The target is thioredoxin from Beijerinckia.

Target sequence: MPSLKVTDATFARAVIDAGLPVFVDFWADWCGPCHAVAPLLEDLADELQGRVIVAKLNIDENPDTTALQDIHSVPTFKIFKNGELAAQDIGAYTKDALRAWILETIA

Starting antibody Fv, with the heavy chain (HC) and light chain (LC) each numbered sequentially: VH: EVQLVESGGGLVQPGKSLKLSCEASGFTDDDNSMHWVRQAPGRGLESVAYISKDGNTKKYADAVKGRFTVSRDNAKNLLFLQMNILKSEDTAMYYCARIDGPNIYWGQGTMVTVSS VL: DIQMTQSPSSLPASLGDRVTINCQASQDIIINLNWYQQKPGKAPKLLIYYGSKLTDGVPSRFSGSGSGRDSSFTISSLESEDIGSYYCQQDSRALPTFGPGTKLEIK

This is the structural model for those sequences.
Amino acid sequence: MPSLKVTDATFARAVIDAGLPVFVDFWADWCGPCHAVAPLLEDLADELQGRVIVAKLNIDENPDTTALQDIHSVPTFKIFKNGELAAQDIGAYTKDALRAWILETIA
Amino acid sequence: EVQLVESGGGLVQPGKSLKLSCEASGFTDDDNSMHWVRQAPGRGLESVAYISKDGNTKKYADAVKGRFTVSRDNAKNLLFLQMNILKSEDTAMYYCARIDGPNIYWGQGTMVTVSS
Amino acid sequence: DIQMTQSPSSLPASLGDRVTINCQASQDIIINLNWYQQKPGKAPKLLIYYGSKLTDGVPSRFSGSGSGRDSSFTISSLESEDIGSYYCQQDSRALPTFGPGTKLEIK
């Protein structure tokens, strides 16, 4: 169903120890592109249910994970497989480009 | 109807302090980050500070670091800017803003004049 | 802080002219760029976000383009209501910062 909210308290369990690959959107409320991509990510969370977990982490509310993940700009996308970083990207994509990137990375 | 209303501006002498307030009303959404932006007479916009919706993350422009402090009281829908050690270059209209991606709301501004 | 510059600082133009304003960031901001219009005595108004997307209700004669460090804003045919000051703003990194502005005047 919807994307998963992740916090400093839940990052290890929700992302590192997850049973599926996890796509993480690092975002902030003052970031225009972050809001433009949000509905696309909700669609993808629904479409890719069972294949990838789509997660979101607000960088202002979660400074510890933001620092540990070395996030300097938003949006930043990271895909984790078996608790390890498999891919990352900065910038904007169409929904189709995001879907292709996710599926290629988790294959 | 959403509104942001700044208050607390005025004429002050260099080296003195002033506290600005911004009251938010009419918003039905969750709280968002709040921002202070200033504009000196005849000059451009300059970001001053922002504070995250939970109040735990604060950032300041280099020109005001160590002198200004942003804070908020979400229960009262108030945003504050404590301005210490005011300088003539701090003379400006001060706006509060609520930025939520493509949605941005501004107050009318409150004028701060720092002059001997 | 990401420093923003704009050129020109003042732009006299005639009605019907094509007007272009340039903006440059001190660091790569990809497409995290907004354009604001400010009329005298009024609060700024967001015209363009996400580098090129028009805010609802903004006439199609306004456009934005660019990526990385360099962006531009264009009015295809200047109208009298377009007089005012224009500011770029980055929203890639905290603190979101503005350019110094371009004052657009009828000559």

All structures and binding outcomes described here are computed predictions, not measurements.

## Variant 1: HC Y50L and LC S92L

Together, HC Y50L and LC S92L make the antibody a stronger predicted binder than the starting design. In CDR-H2, HC Y50 lies against target W30 and D60 and hydrogen-bonds to the latter, whereas leucine keeps only the nonpolar contact with W30. In CDR-L3, LC L92 preserves the backbone-to-backbone hydrogen bond with target V74 and adds packing against target S73, which also gains a hydrogen bond from LC R93.

The closer fit around S73 may outweigh the lost bond, although neither edit is tested alone. Both are carried forward into the reference, the best design so far, on which each new variant is built.

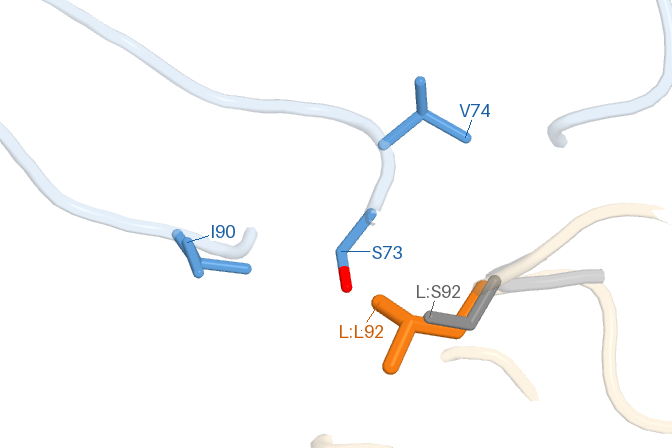
LC S92L beside target S73, V74 and I90, with the old side chain in gray, the new one in orange and target residues in blue. These views use one predicted model apiece and draw its polar contacts as dashes; a bond that most other predictions lack is treated as absent in the text.

## Variant 2: LC I30R

The predicted binding outcome for LC I30R, set against the reference, is a gain. Isoleucine at this CDR-L1 position rests on target I90 and G91. Arginine maintains both contacts and reaches target D89 to form a salt bridge, while HC I99 picks up a contact with target D29. The benefit plausibly comes from a side chain long enough to pair charges without surrendering its packing. The edit joins the reference.

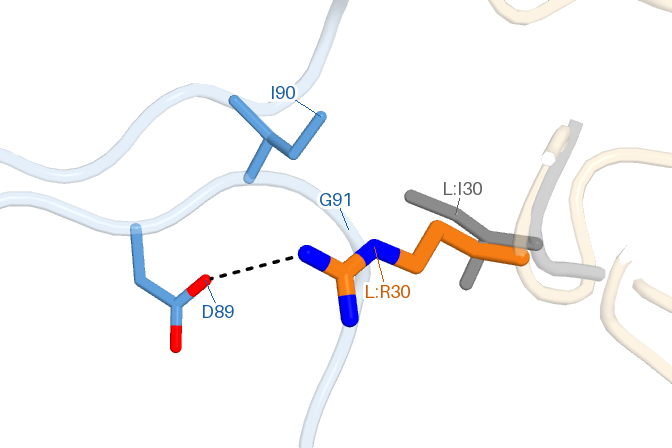
LC I30R with target D89, I90 and G91.

## Variant 3: LC N32Q

The LC N32Q variant is predicted to bind far less avidly than the reference. LC N32, in CDR-L1, sits against target P33 and hydrogen-bonds to the backbone of target V74. Glutamine offers the same amide one methylene farther out, which may be too far for that bond. The variant cannot be placed reliably on the target, so this remains an inference. Asparagine stays.

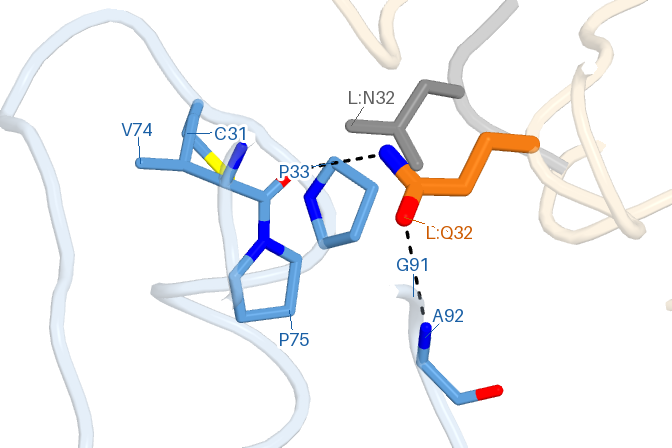
LC N32Q among target residues including P33, V74 and P75.

## Variant 4: HC K53S, D54V and I99F

In the modelled complex, the combination of HC K53S, D54V and I99F enhances affinity. In CDR-H2, serine at position 53 replaces the lysine's packing and salt bridge to target E61 with a hydrogen bond. HC D54 only grazes target D60 and E61, and valine makes no lasting contact. In CDR-H3, phenylalanine meets target D29 and W30, as isoleucine does. Elsewhere, HC N56 gains a hydrogen bond to the target E61 backbone, and LC D91 comes against target W30.

Removing a carboxylate near two target acids could relieve repulsion, and an aromatic ring could suit the tryptophan better, but the contributions cannot be separated. All three edits are kept. In this new reference, LC R30 no longer holds a steady contact with the target.

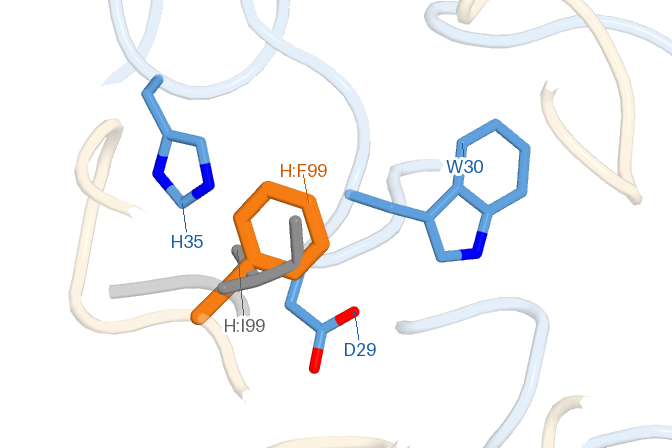
HC I99F with target D29, W30 and H35.

## Variant 5: HC T57L

The antibody bearing HC T57L is expected to engage the target less tightly than the reference does. This CDR-H2 threonine both touches target D60 and hydrogen-bonds to its backbone. Leucine retains the packing but has no hydroxyl, and the missing bond probably explains the loss. The salt bridge between LC R30 and target D89 reappears without making up the difference, and the edit is dropped.

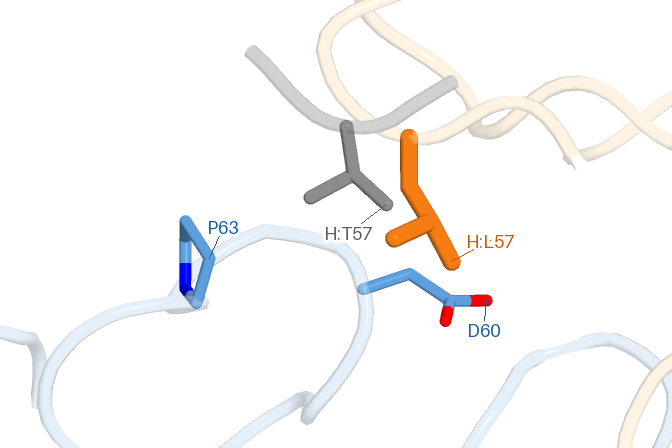
HC T57L near target D60 and P63.

## Variant 6: HC F99Q, LC R30F and LC D91M

With HC F99Q, LC R30F and LC D91M, predicted binding is sharply down from the reference. LC D91, in CDR-L3, normally touches target W30 and C31 and hydrogen-bonds to the backbone of target G32, a role for which methionine is poorly equipped. Glutamine removes the aromatic ring beside target D29 and W30, while the LC R30 edit affects a residue with no steady partner.

No dependable bound arrangement emerges, so the new contacts and each edit's share of the loss are unknown. None is retained.

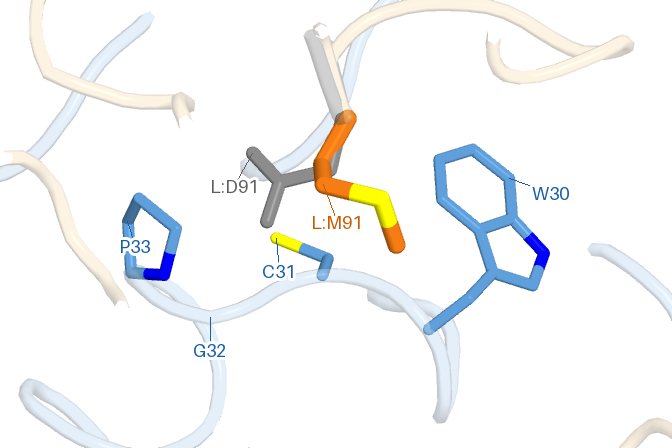
LC D91M, with the variant superimposed on the reference pose, beside target W30, C31, G32 and P33.

## Variant 7: HC N56K and LC D91K

HC N56K and LC D91K leave the antibody a much weaker binder in prediction. Both replace short polar residues that bond to the target backbone, HC N56 at E61 and LC D91 at G32. Lysine is longer, and its charged tip cannot accept a hydrogen bond. It may therefore fit one or both sites badly despite the nearby target acids, though the modelled complex is too uncertain to show this. The reference is unchanged.

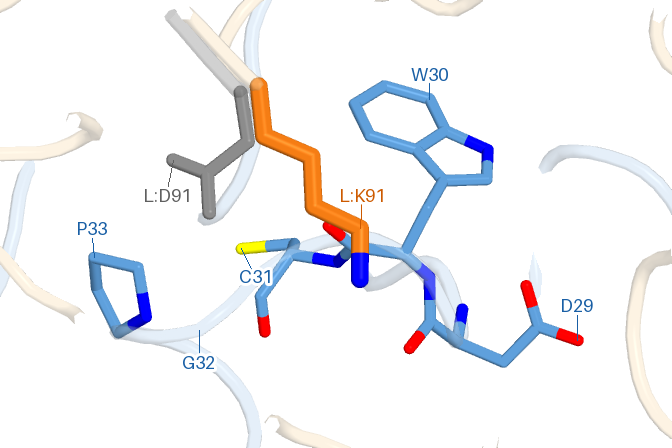
LC D91K, with the variant overlaid on the reference pose, near target D29, W30, C31, G32 and P33.

## Variant 8: HC S52T, HC N56G and LC A94L

For HC S52T, HC N56G and LC A94L, the computed outcome relative to the reference is a large loss of binding. Two small residues grow: HC S52, which lies against target D60, and LC A94 in CDR-L3, which lies against target W30. Glycine also removes the side chain of HC N56, the partner of the target E61 backbone. Crowding and a lost hydrogen bond are both plausible causes, but there is no trustworthy pose to distinguish them. The edits are set aside.

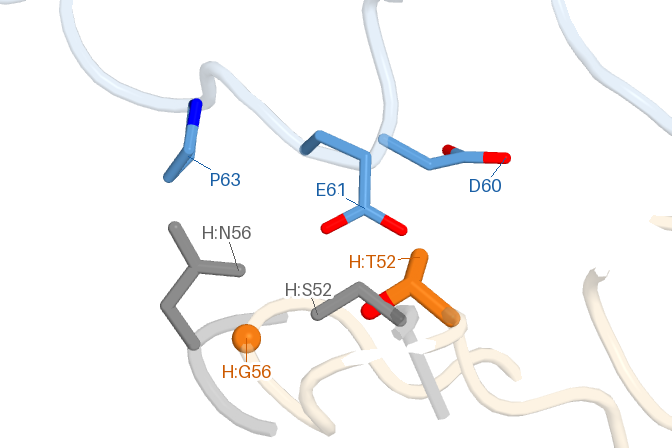
HC S52T and N56G with target D60, E61 and P63.

## Variant 9: HC V54K, HC T57L and LC D91N

The variant combining HC V54K, HC T57L and LC D91N is expected to bind far less avidly than the reference. HC K54 reaches target E61, and HC L57 again touches target D60 without the backbone bond. LC N91 loses the aspartate's bond to target G32 and merely brushes the surrounding residues. The HC N56 bond to target E61 disappears, as do the contacts of HC F99 with target D29 and LC Y49 with target G32, although LC R30 regains its salt bridge.

HC T57L alone costs less, which suggests that the other edits add to the damage. Every tested replacement of LC D91 accompanies a large loss, pointing to a need for its carboxylate, but none is isolated. The reference stands.

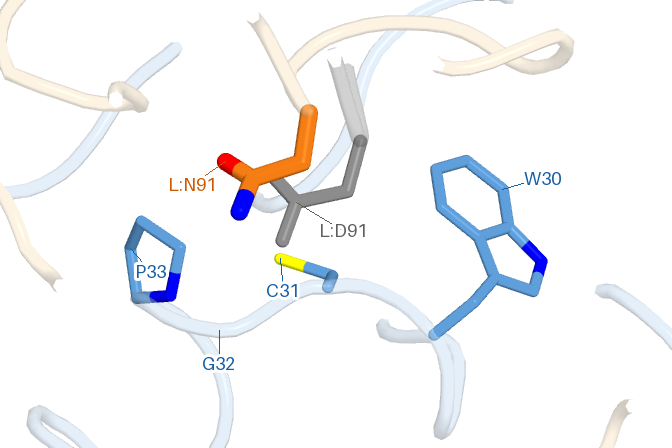
LC D91N beside target W30, C31, G32 and P33.

## Variant 10: HC S53R

In the predicted complex, HC S53R is roughly neutral for affinity. Arginine exchanges the serine's hydrogen bond to target E61 for packing and a salt bridge, but also brings its positive charge close to target K5. Attraction and repulsion may cancel, a reminder that the value of a salt bridge depends on the charges around it. Serine is kept.

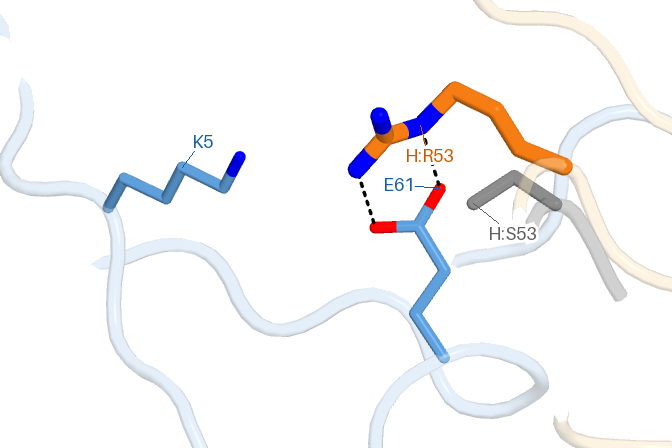
HC S53R with target K5 and E61.

## Variant 11: HC S52Q, G101R and P102G

The antibody carrying HC S52Q, G101R and P102G is modelled as engaging the target far less tightly than the reference. Glutamine extends the serine's contact with target D60 to include E61. In CDR-H3, however, HC R101 loses the glycine's backbone hydrogen bond to target H35 and finds no stable partner, while HC G102 scarcely reaches that histidine, on which the proline rests.

A hydrogen bond from HC S33 to target D29 and the LC Y49 contact with target G32 also vanish, and HC D31 approaches the like-charged target E61. Glycine and proline strongly influence loop shape, so an altered CDR-H3 may contribute, as may extra bulk at HC position 52. None of the edits is adopted.

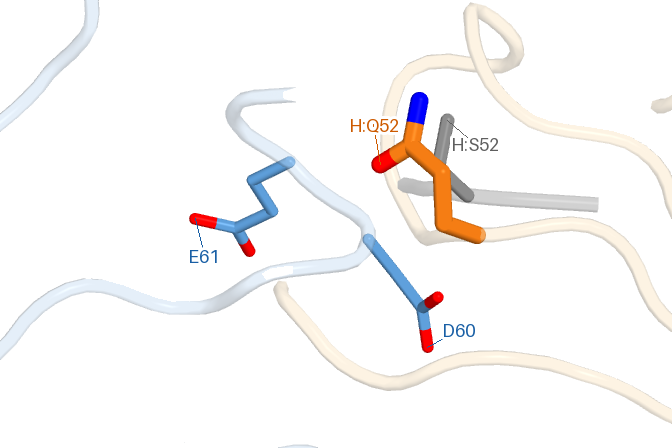
HC S52Q next to target D60 and E61.

## Variant 12: LC Y50H and A94S

With LC Y50H and A94S, computed binding is about level with the reference. In CDR-L2, histidine covers target P33 and A36 as tyrosine does, and in CDR-L3 serine preserves the alanine's contact with target W30. A ring for a ring and one small residue for another appear to be tolerated, at least together. With no clear gain, the reference remains as it is.

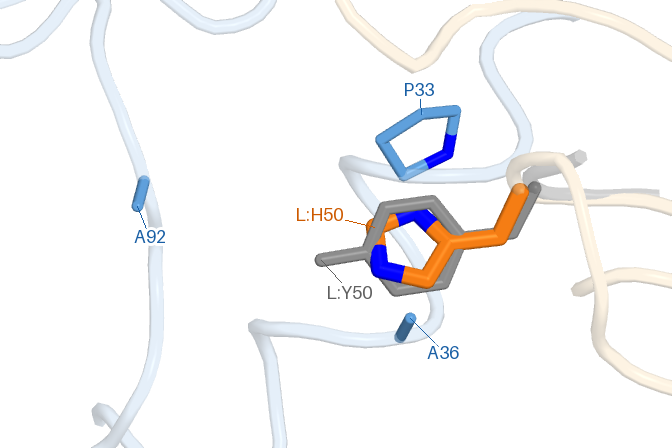
LC Y50H with target P33, A36 and A92.

## Variant 13: HC S33P

HC S33P yields a far weaker predicted binder. This CDR-H1 serine hydrogen-bonds to target D29 through both its backbone and its side chain. Proline still touches D29, but has neither a backbone NH nor a hydroxyl to offer. Depriving the aspartate of these donors is the likely cause, perhaps compounded by proline's constraint on the loop. Serine stays.

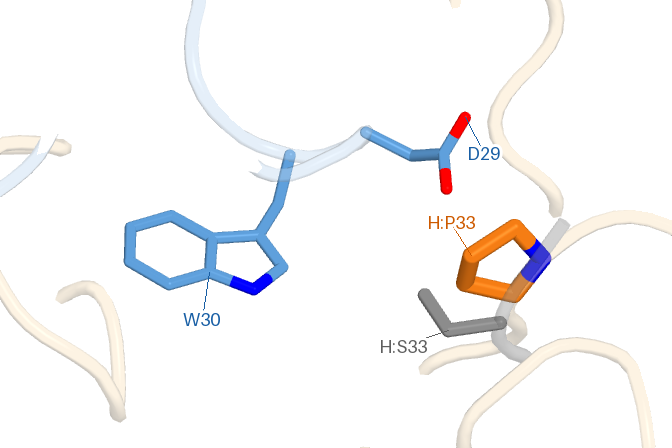
HC S33P beside target D29 and W30.

## Variant 14: HC S33H and LC P96I

Compared with the reference, the expected result of HC S33H with LC P96I is a large loss of binding. Histidine keeps a side-chain hydrogen bond to target D29 and spreads across D29, D60 and E61, but the backbone bond is gone. In CDR-L3, isoleucine contacts target W30 as proline does. HC D31 again nears target E61, and LC Y49 leaves target G32.

The larger histidine may prevent the close approach that serine allows, although LC P96I could share the responsibility. Neither edit is carried forward.

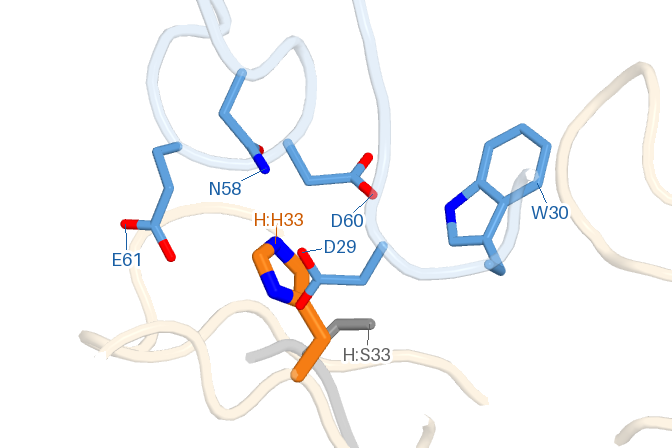
HC S33H among target D29, W30, N58, D60 and E61.

## Variant 15: HC F99R and LC R93Y

The variant with HC F99R and LC R93Y is predicted to bind much less avidly than the reference. HC R99 lies against target G32 and H35 instead of D29 and W30. LC Y93 gives up the arginine's packing on target H72 and S73 and its hydrogen bond to S73, and only skims target I90.

The antibody shifts on the target: HC S33 trades its bonds to D29 for contact with W30, HC S53 bonds to D29 in its place, and HC S52 leaves D60. This suggests that one or both original residues help to fix the orientation. Both edits are discarded.

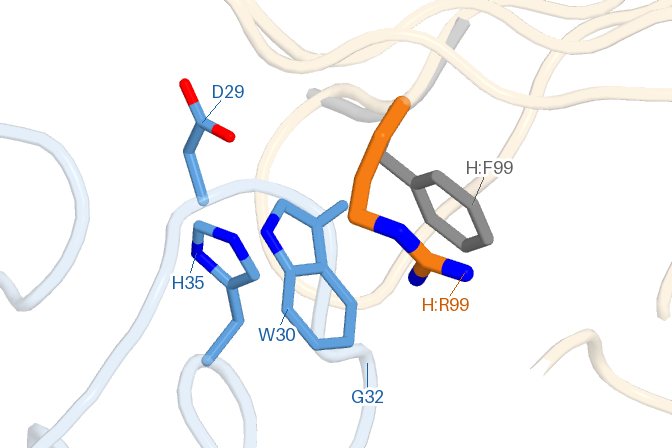
HC F99R, with the reference antibody superimposed on the variant's pose, beside target D29, W30, G32 and H35.

## What the target favors

The best design overall is variant 4, which carries HC Y50L, K53S, D54V and I99F together with LC I30R and S92L. It is predicted to bind far better than the starting design, and its interface is modelled with confidence.

Final sequence: VH: EVQLVESGGGLVQPGKSLKLSCEASGFTDDDNSMHWVRQAPGRGLESVALISSVGNTKKYADAVKGRFTVSRDNAKNLLFLQMNILKSEDTAMYYCARFDGPNIYWGQGTMVTVSS VL: DIQMTQSPSSLPASLGDRVTINCQASQDIRINLNWYQQKPGKAPKLLIYYGSKLTDGVPSRFSGSGSGRDSSFTISSLESEDIGSYYCQQDLRALPTFGPGTKLEIK

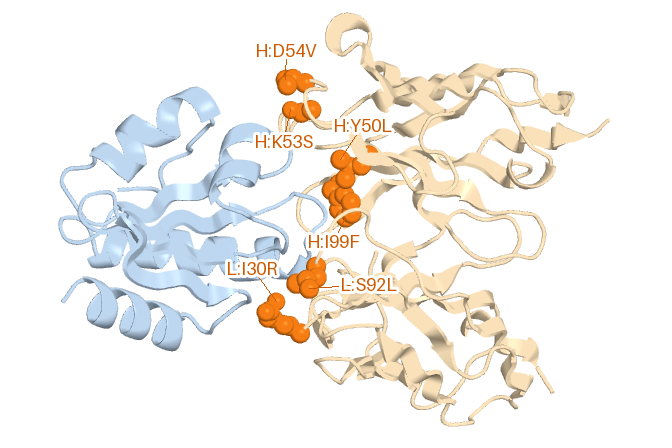
The whole final complex, with the target in pale blue, the antibody in pale orange and side chains that differ from the start as orange spheres.

The predictions favor a largely nonpolar surround for target W30, supplied by HC H35, L50 and F99 and by LC A94 and P96. Around it, they favor short polar residues that make closely placed hydrogen bonds. The clearest cases, each tested by a single edit, are HC S33 with target D29, HC T57 with the target D60 backbone and LC N32 with the target V74 backbone. Combined edits also support keeping LC D91 at target G32, HC N56 at target E61, the small HC S52 at target D60, and HC G101 and P102 at target H35. LC L92 and R93 hold the target's H72 to V74 stretch through packing and hydrogen bonds.

There is some latitude at HC position 53, where serine and arginine fare alike, and for conservative edits at LC positions 50 and 94. Arginine at LC position 30 improves predicted binding when introduced, although its salt bridge does not persist in the final model.

The predictions argue against lengthening the short hydrogen-bonding residues or removing their donors and acceptors. Less certainly, they also disfavor polar replacements for HC F99 and added bulk at HC S52 or LC A94. A new contact or salt bridge is not expected to help much if established hydrogen bonds involving the backbone are lost along the way.